Side-chain edits to a minibinder against Q9YDZ1

The target was the protein with UniProt accession Q9YDZ1, or possibly one domain of it: MVQGLPGEFEDYLYRVIASLYRYAERLVVVDYPSSPTRRSIDLIVSLPGSRVVLIKAIYDASLISKKEVEELSAVANSLGVSAVIIAERMGREDLLTGVVYDRYGVNMVNLETFENFVSGREEVYVTRYKDIYTVSISSEKLREKRLEKGLSLGHLAYMLKTSRKSIYEYERGVMSPSVEKAEKLVDILGEEILEPIDILTSPRKPVSKRDFDKPEEALVGEKLLELGFKVSHAKRTVVDLVAGRSGEEGVGSRIMIVVKRSREGRERMMSRIMKGVKMGSILSSSLYAVVNREEKSLIKDIDYTKTIVKDVREFINDVSRGRVEENEE

The starting minibinder was: SPEEDEEAIERIKEAMRINTTAFEREEQGRLEEAMEKYREAVRILEEVLKELEKILPRIDSEEEREQIERVIEFLREAIELHLEFVEELEKQRGE

In silico complex, binder last:
Amino acid sequence: MVQGLPGEFEDYLYRVIASLYRYAERLVVVDYPSSPTRRSIDLIVSLPGSRVVLIKAIYDASLISKKEVEELSAVANSLGVSAVIIAERMGREDLLTGVVYDRYGVNMVNLETFENFVSGREEVYVTRYKDIYTVSISSEKLREKRLEKGLSLGHLAYMLKTSRKSIYEYERGVMSPSVEKAEKLVDILGEEILEPIDILTSPRKPVSKRDFDKPEEALVGEKLLELGFKVSHAKRTVVDLVAGRSGEEGVGSRIMIVVKRSREGRERMMSRIMKGVKMGSILSSSLYAVVNREEKSLIKDIDYTKTIVKDVREFINDVSRGRVEENEE
Amino acid sequence: SPEEDEEAIERIKEAMRINTTAFEREEQGRLEEAMEKYREAVRILEEVLKELEKILPRIDSEEEREQIERVIEFLREAIELHLEFVEELEKQRGE
């Protein structure tokens, strides 16, 4: 199927929105940049339990590049939220319901799988690893149930027609069994050995690349790093920089920054700010527009109650004051 | 080369950290120290710029050349920004 026709792409995104609207407490559409294949985030949803998820939604995931996915992952990690790709196919392969795929370190599932997961109708146990499907097993439960049955590694290996090494590796969590082996393991040891996959975990090892276009962005980013924030620079979404810092109970502060991009006119910058306000609202994040005096005239008509407008010096003073006391005397 | 790009980016980040230290000195009323730090950041940025300008004519790949040209433009803008900070402090001290 060719996914380059505007109506067909909008149809899939709307299908995802319609499906998730029933389960989301809040949903924000992020439709910038306008090209679906060049943006890192399409949706942000707030699910019950204060779980915020950044979503890339595209019918054919082969149409997005590593750079878009790495930005999605980095942004999610810096903000302390989850990321997922929702897609129906990867090139010539259809994504199977009930299977978790990997796209550059981000979980990828089809819409039916995601809907079943968030509704609580079905757990997910299967991962596609290279060319095979593997089943998520609790290493601890596997060993426990084997010992309860009085089976040695050799006995279990014989029953599965596999090696002792494979059983040992399953129990160490180094390897996951194929679906065929897992079915046999469940027949012998019971369903308790299965471990559900949480497809909404935060990215664990995002590749953080500092790809910044403007000196102002670089300067404020380094200051935020000094203050203990995780910082990600973004080029493929409505904001230019995101920063997050955990509080004592996972509640912390989040900052999002917009700067004027090269060759960007007033209309486009105002559009990004307005969309950034919606993104910030669902993330409980402050939105700053970091601009010089000439650039302030470009955004004169924004809602200043929702966007904090500062130059670099003022921004640095503001975030520095969020630190504790000064001891001048 | 990729190693040279990574080194340039790290030196740019060093200049930015020096600049944030300068802001702290300025907030403390230590204006001469702040100006010295801003000028130190400018010197680092100018060194990186000069190095990149030297290697640019020797780059065979059009893709790599375009990437280096974008970094050069960034460096020029960064230098201008830091010099504006120095000028602002000079006005305050002179007034």
């Amino acid at each position: 199927m060719v996914q380059g026709l505007p109506g067909e792409f909008e149809d899939y995104l709307y299908r995802v929105i319609a499906s998730l609207y029933r389960y989301a407490e809040r949903l924000v559409v992020v439709d910038y940049p306008s090209s679906p294949t060049r943006r890192s985030i399409d949706l942000i949803v707030s699910l019950p339990g204060s779980r915020v998820v950044l979503i890339k939604a595209i019918y054919d995931a082969s149409l997005i590049s590593k750079k878009e996915v790495e930005e999605l992952s980095a942004v999610a990690n810096s903000l302390g939220v989850s990321a997922v790709i929702i897609a129906e196919r990867m090139g010539r392969e259809d994504l199977l319901t009930g299977v978790v795929y990997d796209r550059y370190g981000v979980n990828m599932v089809n819409l039916e799988t995601f809907e079943n997961f968030v509704s609580g109708r079905e757990e997910v146990y299967v991962t596609r690893y290279k060319d095979i499907y593997t089943v998520s097993i609790s290493s601890e439960k596997l060993r426990e149930k084997r010992l309860e049955k009085g089976l040695s590694l050799g006995h279990l290996a014989y029953m599965l027609k596999t090696s002792r090494k494979s059983i040992y590796e399953y129990e160490r969590g180094v390897m996951s069994p194929s679906v065929e082996k897992a079915e046999k393991l469940v027949d012998i040891l019971g369903e308790e050995i299965l471990e559900p996959i949480d497809i909404l975990t935060s990215p664990r090892k995002p590749v953080s690349k500092r790809d910044f276009d403007k000196p102002e962005e670089a300067l404020v980013g380094e200051k935020l790093l000094e203050l203990g924030f995780k910082v990600s620079h973004a080029k493929r979404t409505v904001v230019d920089l995101v920063a997050g810092r955990s509080g004592e109970e996972g509640v912390g502060s989040r900052i999002m920054i917009v700067v004027k991009r090269s060759r960007e006119g007033r209309e486009r910058m105002m559009s990004r700010i307005m969309k950034g306000v919606k993104m910030g609202s669902i993330l409980s994040s402050s939105l700053y527009a970091v601009v010089n005096r000439e650039e302030k005239s470009l955004i004169k008509d924004i809602d200043y109650t929702k966007t904090i407008v500062k130059d670099v010096r003022e921004f640095i003073n503001d975030v520095s004051r969020g630190r504790v006391e000064e001891n001048e005397e | 080369s990729p190693e040279e790009d990574e080194e340039a980016i790290e030196r740019i980040k060093e200049a930015m950290r020096i600049n944030t230290t300068a802001f702290e000195r300025e907030e403390q009323g230590r204006l001469e120290e702040a100006m010295e730090k801003y000028r130190e950041a400018v010197r680092i940025l100018e060194e990186v710029l000069k190095e990149l300008e030297k290697i640019l004519p020797r780059i065979d790949s059009e893709e790599e050349r375009e990437q280096i040209e974008r970094v050069i433009e960034f460096l020029r803008e960064a230098i201008e920004l830091h010099l504006e900070f120095v000028e602002e402090l000079e006005k305050q001290r002179g007034e």

All structures and changes in binding described here were computed, and none was confirmed by measurement.

The first variant was Met16Val + Phe74Trp + Ala78Val. In the starting design, which served as the initial baseline, Met16 lay against the target's Ala218, Leu219 and Glu222, Phe74 covered target residues Phe212 to Pro215 and Ala218, and Ala78 touched target Pro215. Predicted binding was reduced. No reliable bound arrangement emerged, so the loss could not be traced to a particular contact or edit.

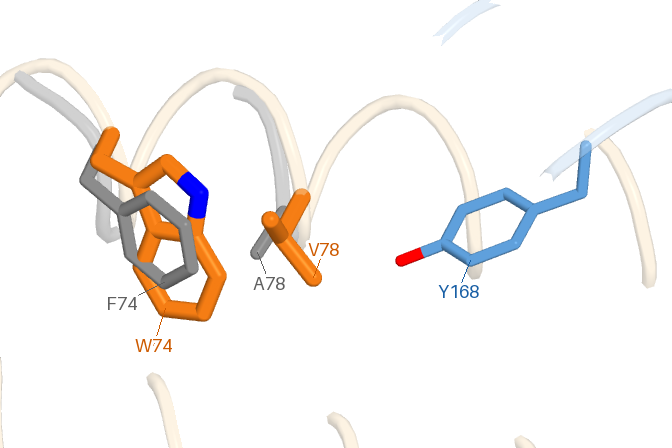
Phe74Trp + Ala78Val near target Tyr168, with the old binder overlaid on the new pose, old side chains in gray, new ones in orange and the target in blue. Here and below, any dashes link polar atoms that lie close in one sampled model; the text follows the consensus of the predictions, so the two can differ.

In Glu24Asp + Phe74Val + Glu88Pro, the edit at Phe74 came with two others. Glu24 had formed a salt bridge with target Lys223 while sitting near the like-charged Glu226, and Glu88 had grazed target Arg313. This variant was predicted to bind worse, and its placement was uncertain. Valine offers less surface than phenylalanine and proline disrupts helices, so either may have contributed.

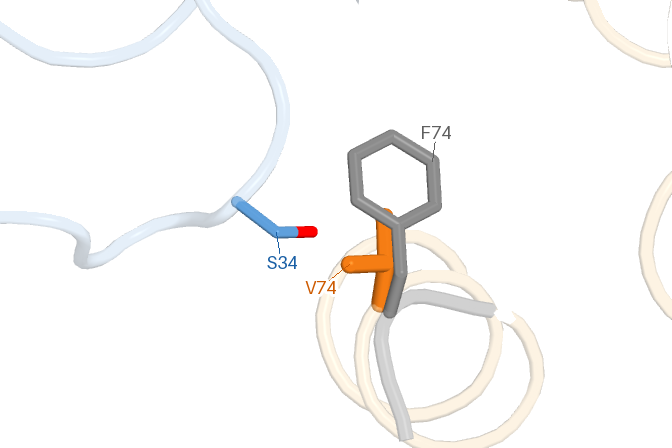
Phe74Val near target Ser34, with the old binder overlaid on the new pose.

Met16Asn + Glu77Trp replaced the methionine beside target Leu219 and a glutamate that paired with target Lys214 and rested on Pro215. The edits likely made a looser binder, according to the prediction, which found no dependable docking position. A polar group on a nonpolar patch and a lost salt bridge were both plausible costs.

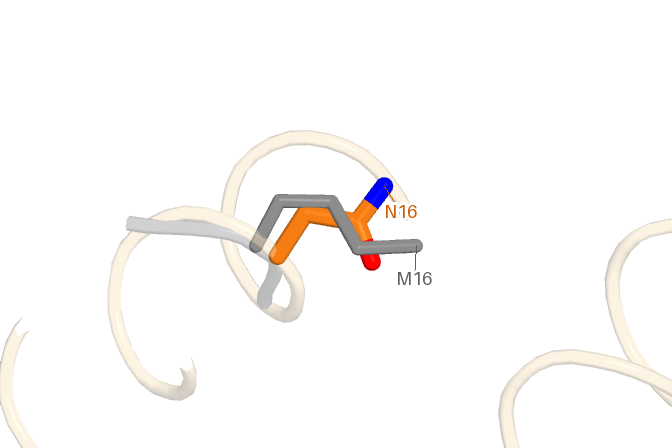
Met16Asn, with the old binder overlaid on the new pose.

Next came Asp5Leu + Met16Ile + Asn19Val. Asp5 had no consistent target contact, while Met16 and Asn19 both touched target Leu219. Computed affinity improved, and this variant became the baseline. Ile16 packed against target Glu222, Val19 kept the Leu219 contact, and Leu5 still had no steady partner. Valine probably suited a leucine neighbor better than a polar amide had, though the edits were not tested separately.

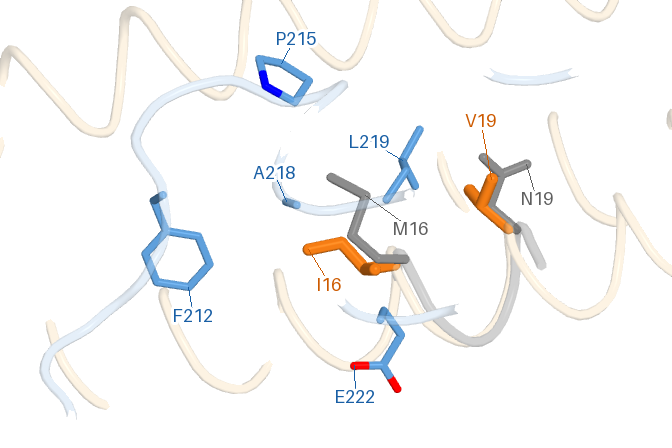
Met16Ile + Asn19Val with target Phe212, Pro215, Ala218, Leu219 and Glu222.

Val19Trp changed only the new valine facing target Leu219. Modelled binding after this edit was greatly reduced, and the binder could no longer be placed with confidence. Both side chains are hydrophobic, so size was the likely problem: the large indole ring probably could not fit where the valine had.

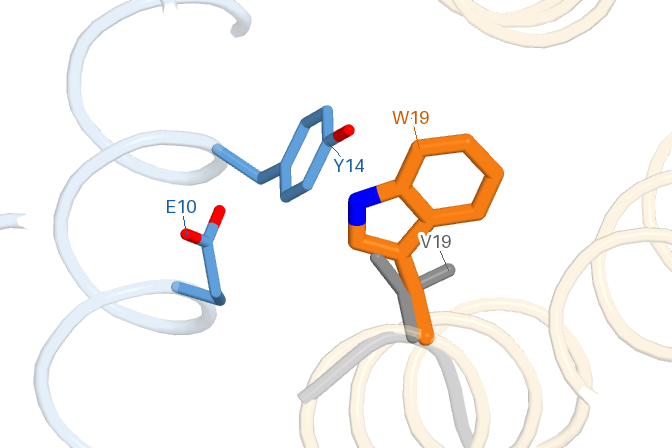
Val19Trp near target Glu10 and Tyr14, with the old binder overlaid on the new pose.

Leu5Asp + Ala78Glu restored the aspartate at a position with no steady contact and replaced the alanine resting on target Pro215. The variant was predicted to bind far worse, with no trustworthy complex to inspect. Burying a charge against a proline ring would be costly, which made Glu78 a reasonable suspect, although its effect was not isolated.

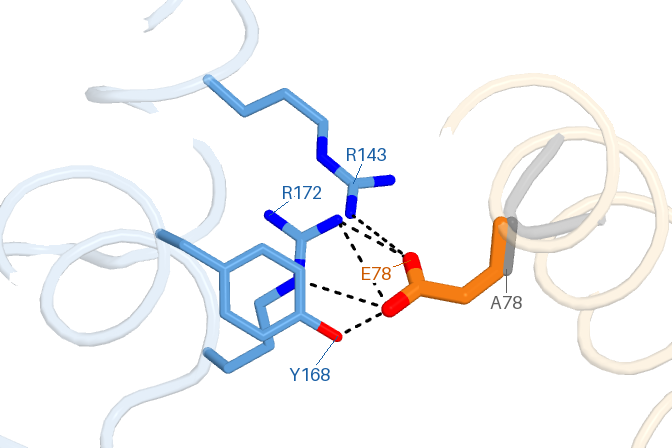
Ala78Glu near target Arg143, Tyr168 and Arg172, with the old binder overlaid on the new pose.

His82Leu replaced a histidine on the binder's third helix that lay against target Leu219. The edit made for a much tighter binder in the prediction and joined the baseline. Leu82 only brushed Leu219, while elsewhere the binder's Glu27 gained a salt bridge to target Lys223. These contacts hardly explained so large a gain. Leucine may have removed a partly buried polar group or helped the binder's own helices pack together.

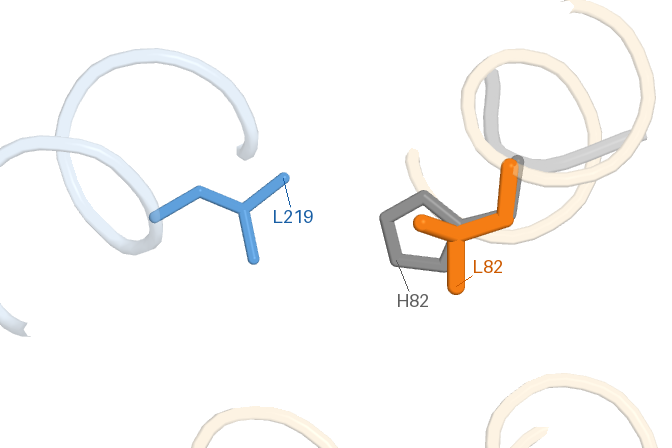
His82Leu with target Leu219.

Thr20Arg + Ala78Met followed. Thr20 had touched the target's Glu222 and Glu226, hydrogen bonding to the latter, and Ala78 had sat on target Pro215. Predicted affinity was roughly maintained, so the baseline stood. Arg20 only skimmed the glutamates despite its opposite charge, and Met78 reached both Pro215 and Leu219 on the target. The binder's Glu88 gained a salt bridge to target Arg293, but its Glu27 lost links to target Lys223 and Ser320. Gains and losses may have cancelled, and position 78 apparently had room for a flexible nonpolar chain.

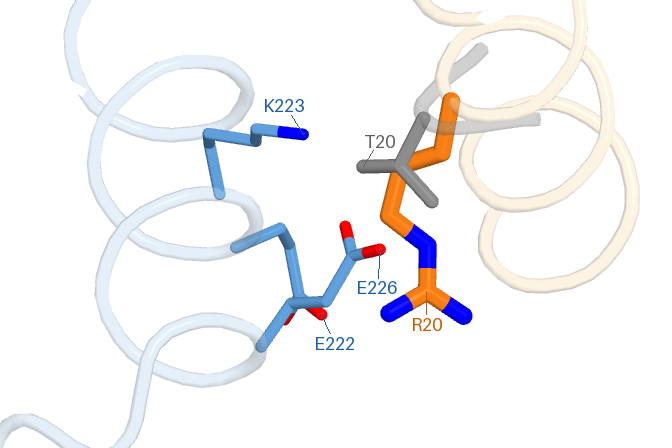
Thr20Arg with target Glu222, Lys223 and Glu226.

Thr20Ile + Thr21Arg changed the same hydrogen-bonding threonine and its neighbor, which had no regular target partner. Computed binding was essentially unchanged, and neither edit was kept. Ile20 lay against target Glu222 and Lys223. Arg21 formed a salt bridge with target Glu226 but also approached the positive Lys223, so repulsion may have offset attraction on this surface of mixed charge.

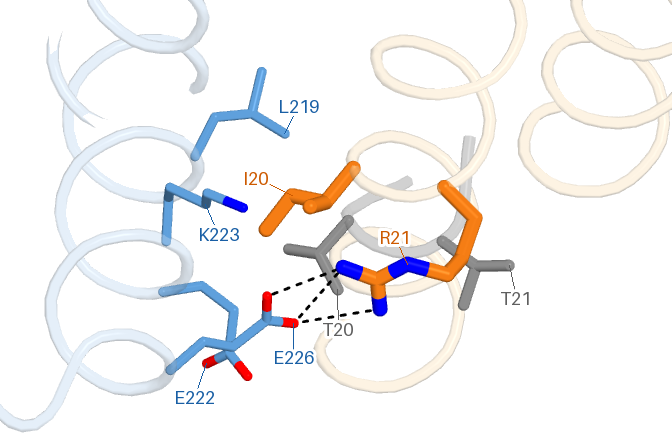
Thr20Ile + Thr21Arg with target Leu219, Glu222, Lys223 and Glu226.

Thr20Val + Arg70Phe exchanged the hydroxyl of Thr20 for a methyl group and replaced an arginine that made no lasting target contact. The variant was expected to bind about equally well, and the baseline was retained. Val20 touched target Glu222, Lys223 and Glu226, and Phe70 reached target Arg210 and Asp213, while the binder's Glu27 and Glu88 lost salt bridges. The threonine's hydrogen bond seemed dispensable, or at least easy to compensate for.

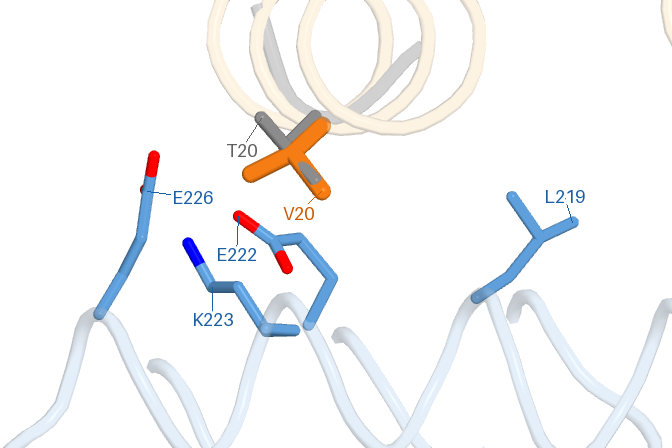
Thr20Val with target Leu219, Glu222, Lys223 and Glu226.

Thr20His altered only the threonine beside target Glu222 and Glu226. It gave a slightly tighter binder in the model and was carried forward. His20 hydrogen bonded to the backbone of target Leu219 and nestled against Glu222, Lys223 and Ile316. A ring able both to hydrogen bond and to span neighboring target helices may explain the edge, perhaps tempered by the loss of salt bridges from the binder's Glu27 and Glu77.

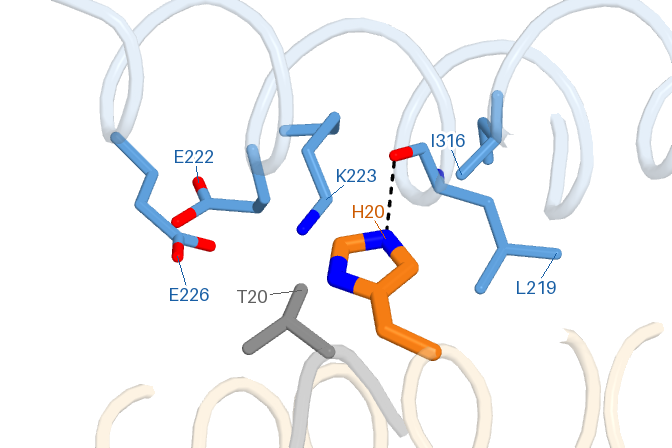
Thr20His with target Leu219, Glu222, Lys223, Glu226 and Ile316.

Glu24Leu + Glu27His replaced two acidic residues on the first helix. Glu24 had by now only light contact with target Asn317, whereas Glu27 hydrogen bonded to Asn317 and formed a salt bridge with target Arg321. Predicted affinity worsened, and the edits were dropped. Leu24 found no steady partner, and His27 touched Asn317 without either polar interaction. Losing those interactions was a likely cause, though the edit at position 24 could also have mattered.

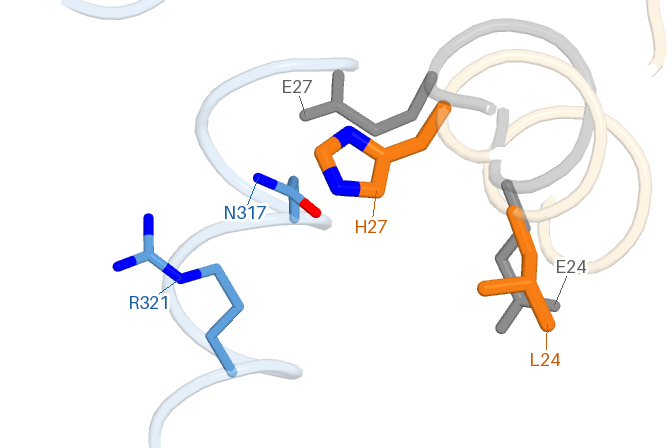
Glu24Leu + Glu27His with target Asn317 and Arg321.

In Val19Ile + Phe23Leu, both old residues had touched target Leu219, and Phe23 had also reached target Arg313 and Ile316. Modelled binding was reduced, leaving the baseline in place. Ile19 stayed on Leu219, while Leu23 kept only Arg313 and Ile316. Farther along the helix, the binder's Ile9 and Ile12 lost contact with target Phe212. The pair may have shifted how the helix sat, but their effects could not be separated.

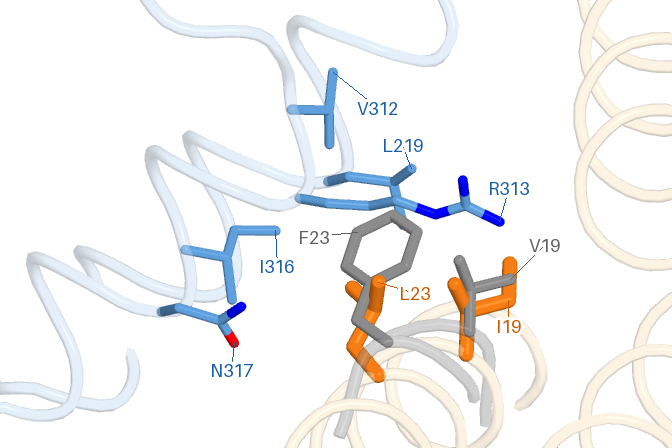
Val19Ile + Phe23Leu with target Leu219, Val312, Arg313, Ile316 and Asn317.

Phe23Val + Leu81Tyr changed that same phenylalanine together with a leucine lying against target Glu216. The variant was predicted to bind slightly better and became the baseline. Val23 held on to target Arg313 and Ile316, and Tyr81 spread across target Pro215, Glu216 and Leu219, although the binder's Glu88 lost its salt bridge to target Arg293. The tyrosine may have supplied the cover for Leu219 that position 23 gave up, but neither edit was tried alone.

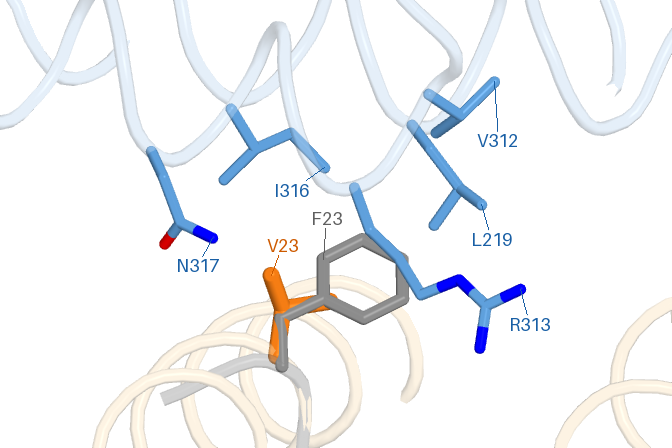
Phe23Val with target Leu219, Val312, Arg313, Ile316 and Asn317.

That variant was the best overall, with far better predicted binding than the start. It carried Asp5Leu + Met16Ile + Asn19Val + Thr20His + Phe23Val + Leu81Tyr + His82Leu, giving this sequence: SPEELEEAIERIKEAIRIVHTAVEREEQGRLEEAMEKYREAVRILEEVLKELEKILPRIDSEEEREQIERVIEFLREAIEYLLEFVEELEKQRGE

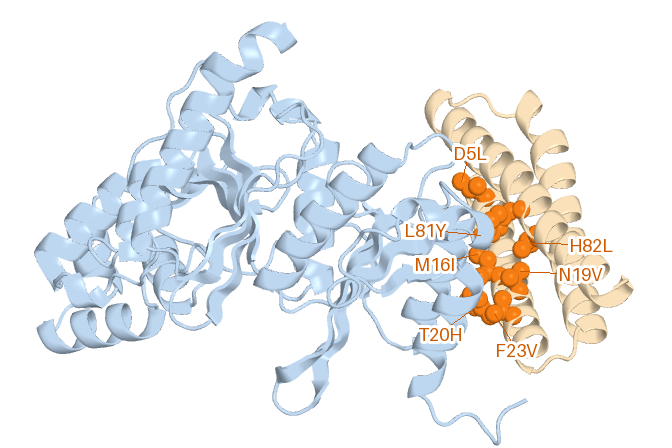
The final complex, with the target in pale blue, the binder in pale orange and side chains that differ from the start as orange spheres.

For this target, the predictions favored a mostly nonpolar face laid over its Pro215, Ala218 and Leu219. The binder supplied that with Ile16, a compact Val19, Ala78 and the aromatic rings of Phe74 and Tyr81, while its Ile9, Ile12 and Phe74 covered target Phe212 and its Val23 met target Arg313 and Ile316. The clearest single preference was for leucine over histidine at binder position 82, at the fringe of the Leu219 patch.

Around that center, the predictions favored polar side chains with specific partners. Histidine at binder position 20 reached the target backbone for a small advantage, and glutamates faced the target's arginines, with Glu26 and Glu88 pairing with Arg313 and Glu27 with Arg321. The clearest thing to avoid was a bulky residue at binder position 19. Evidence from combined edits also argued, less firmly, against a polar residue at 16, a negative charge at 78, a helix proline at 88, and replacing Phe74 or Glu27.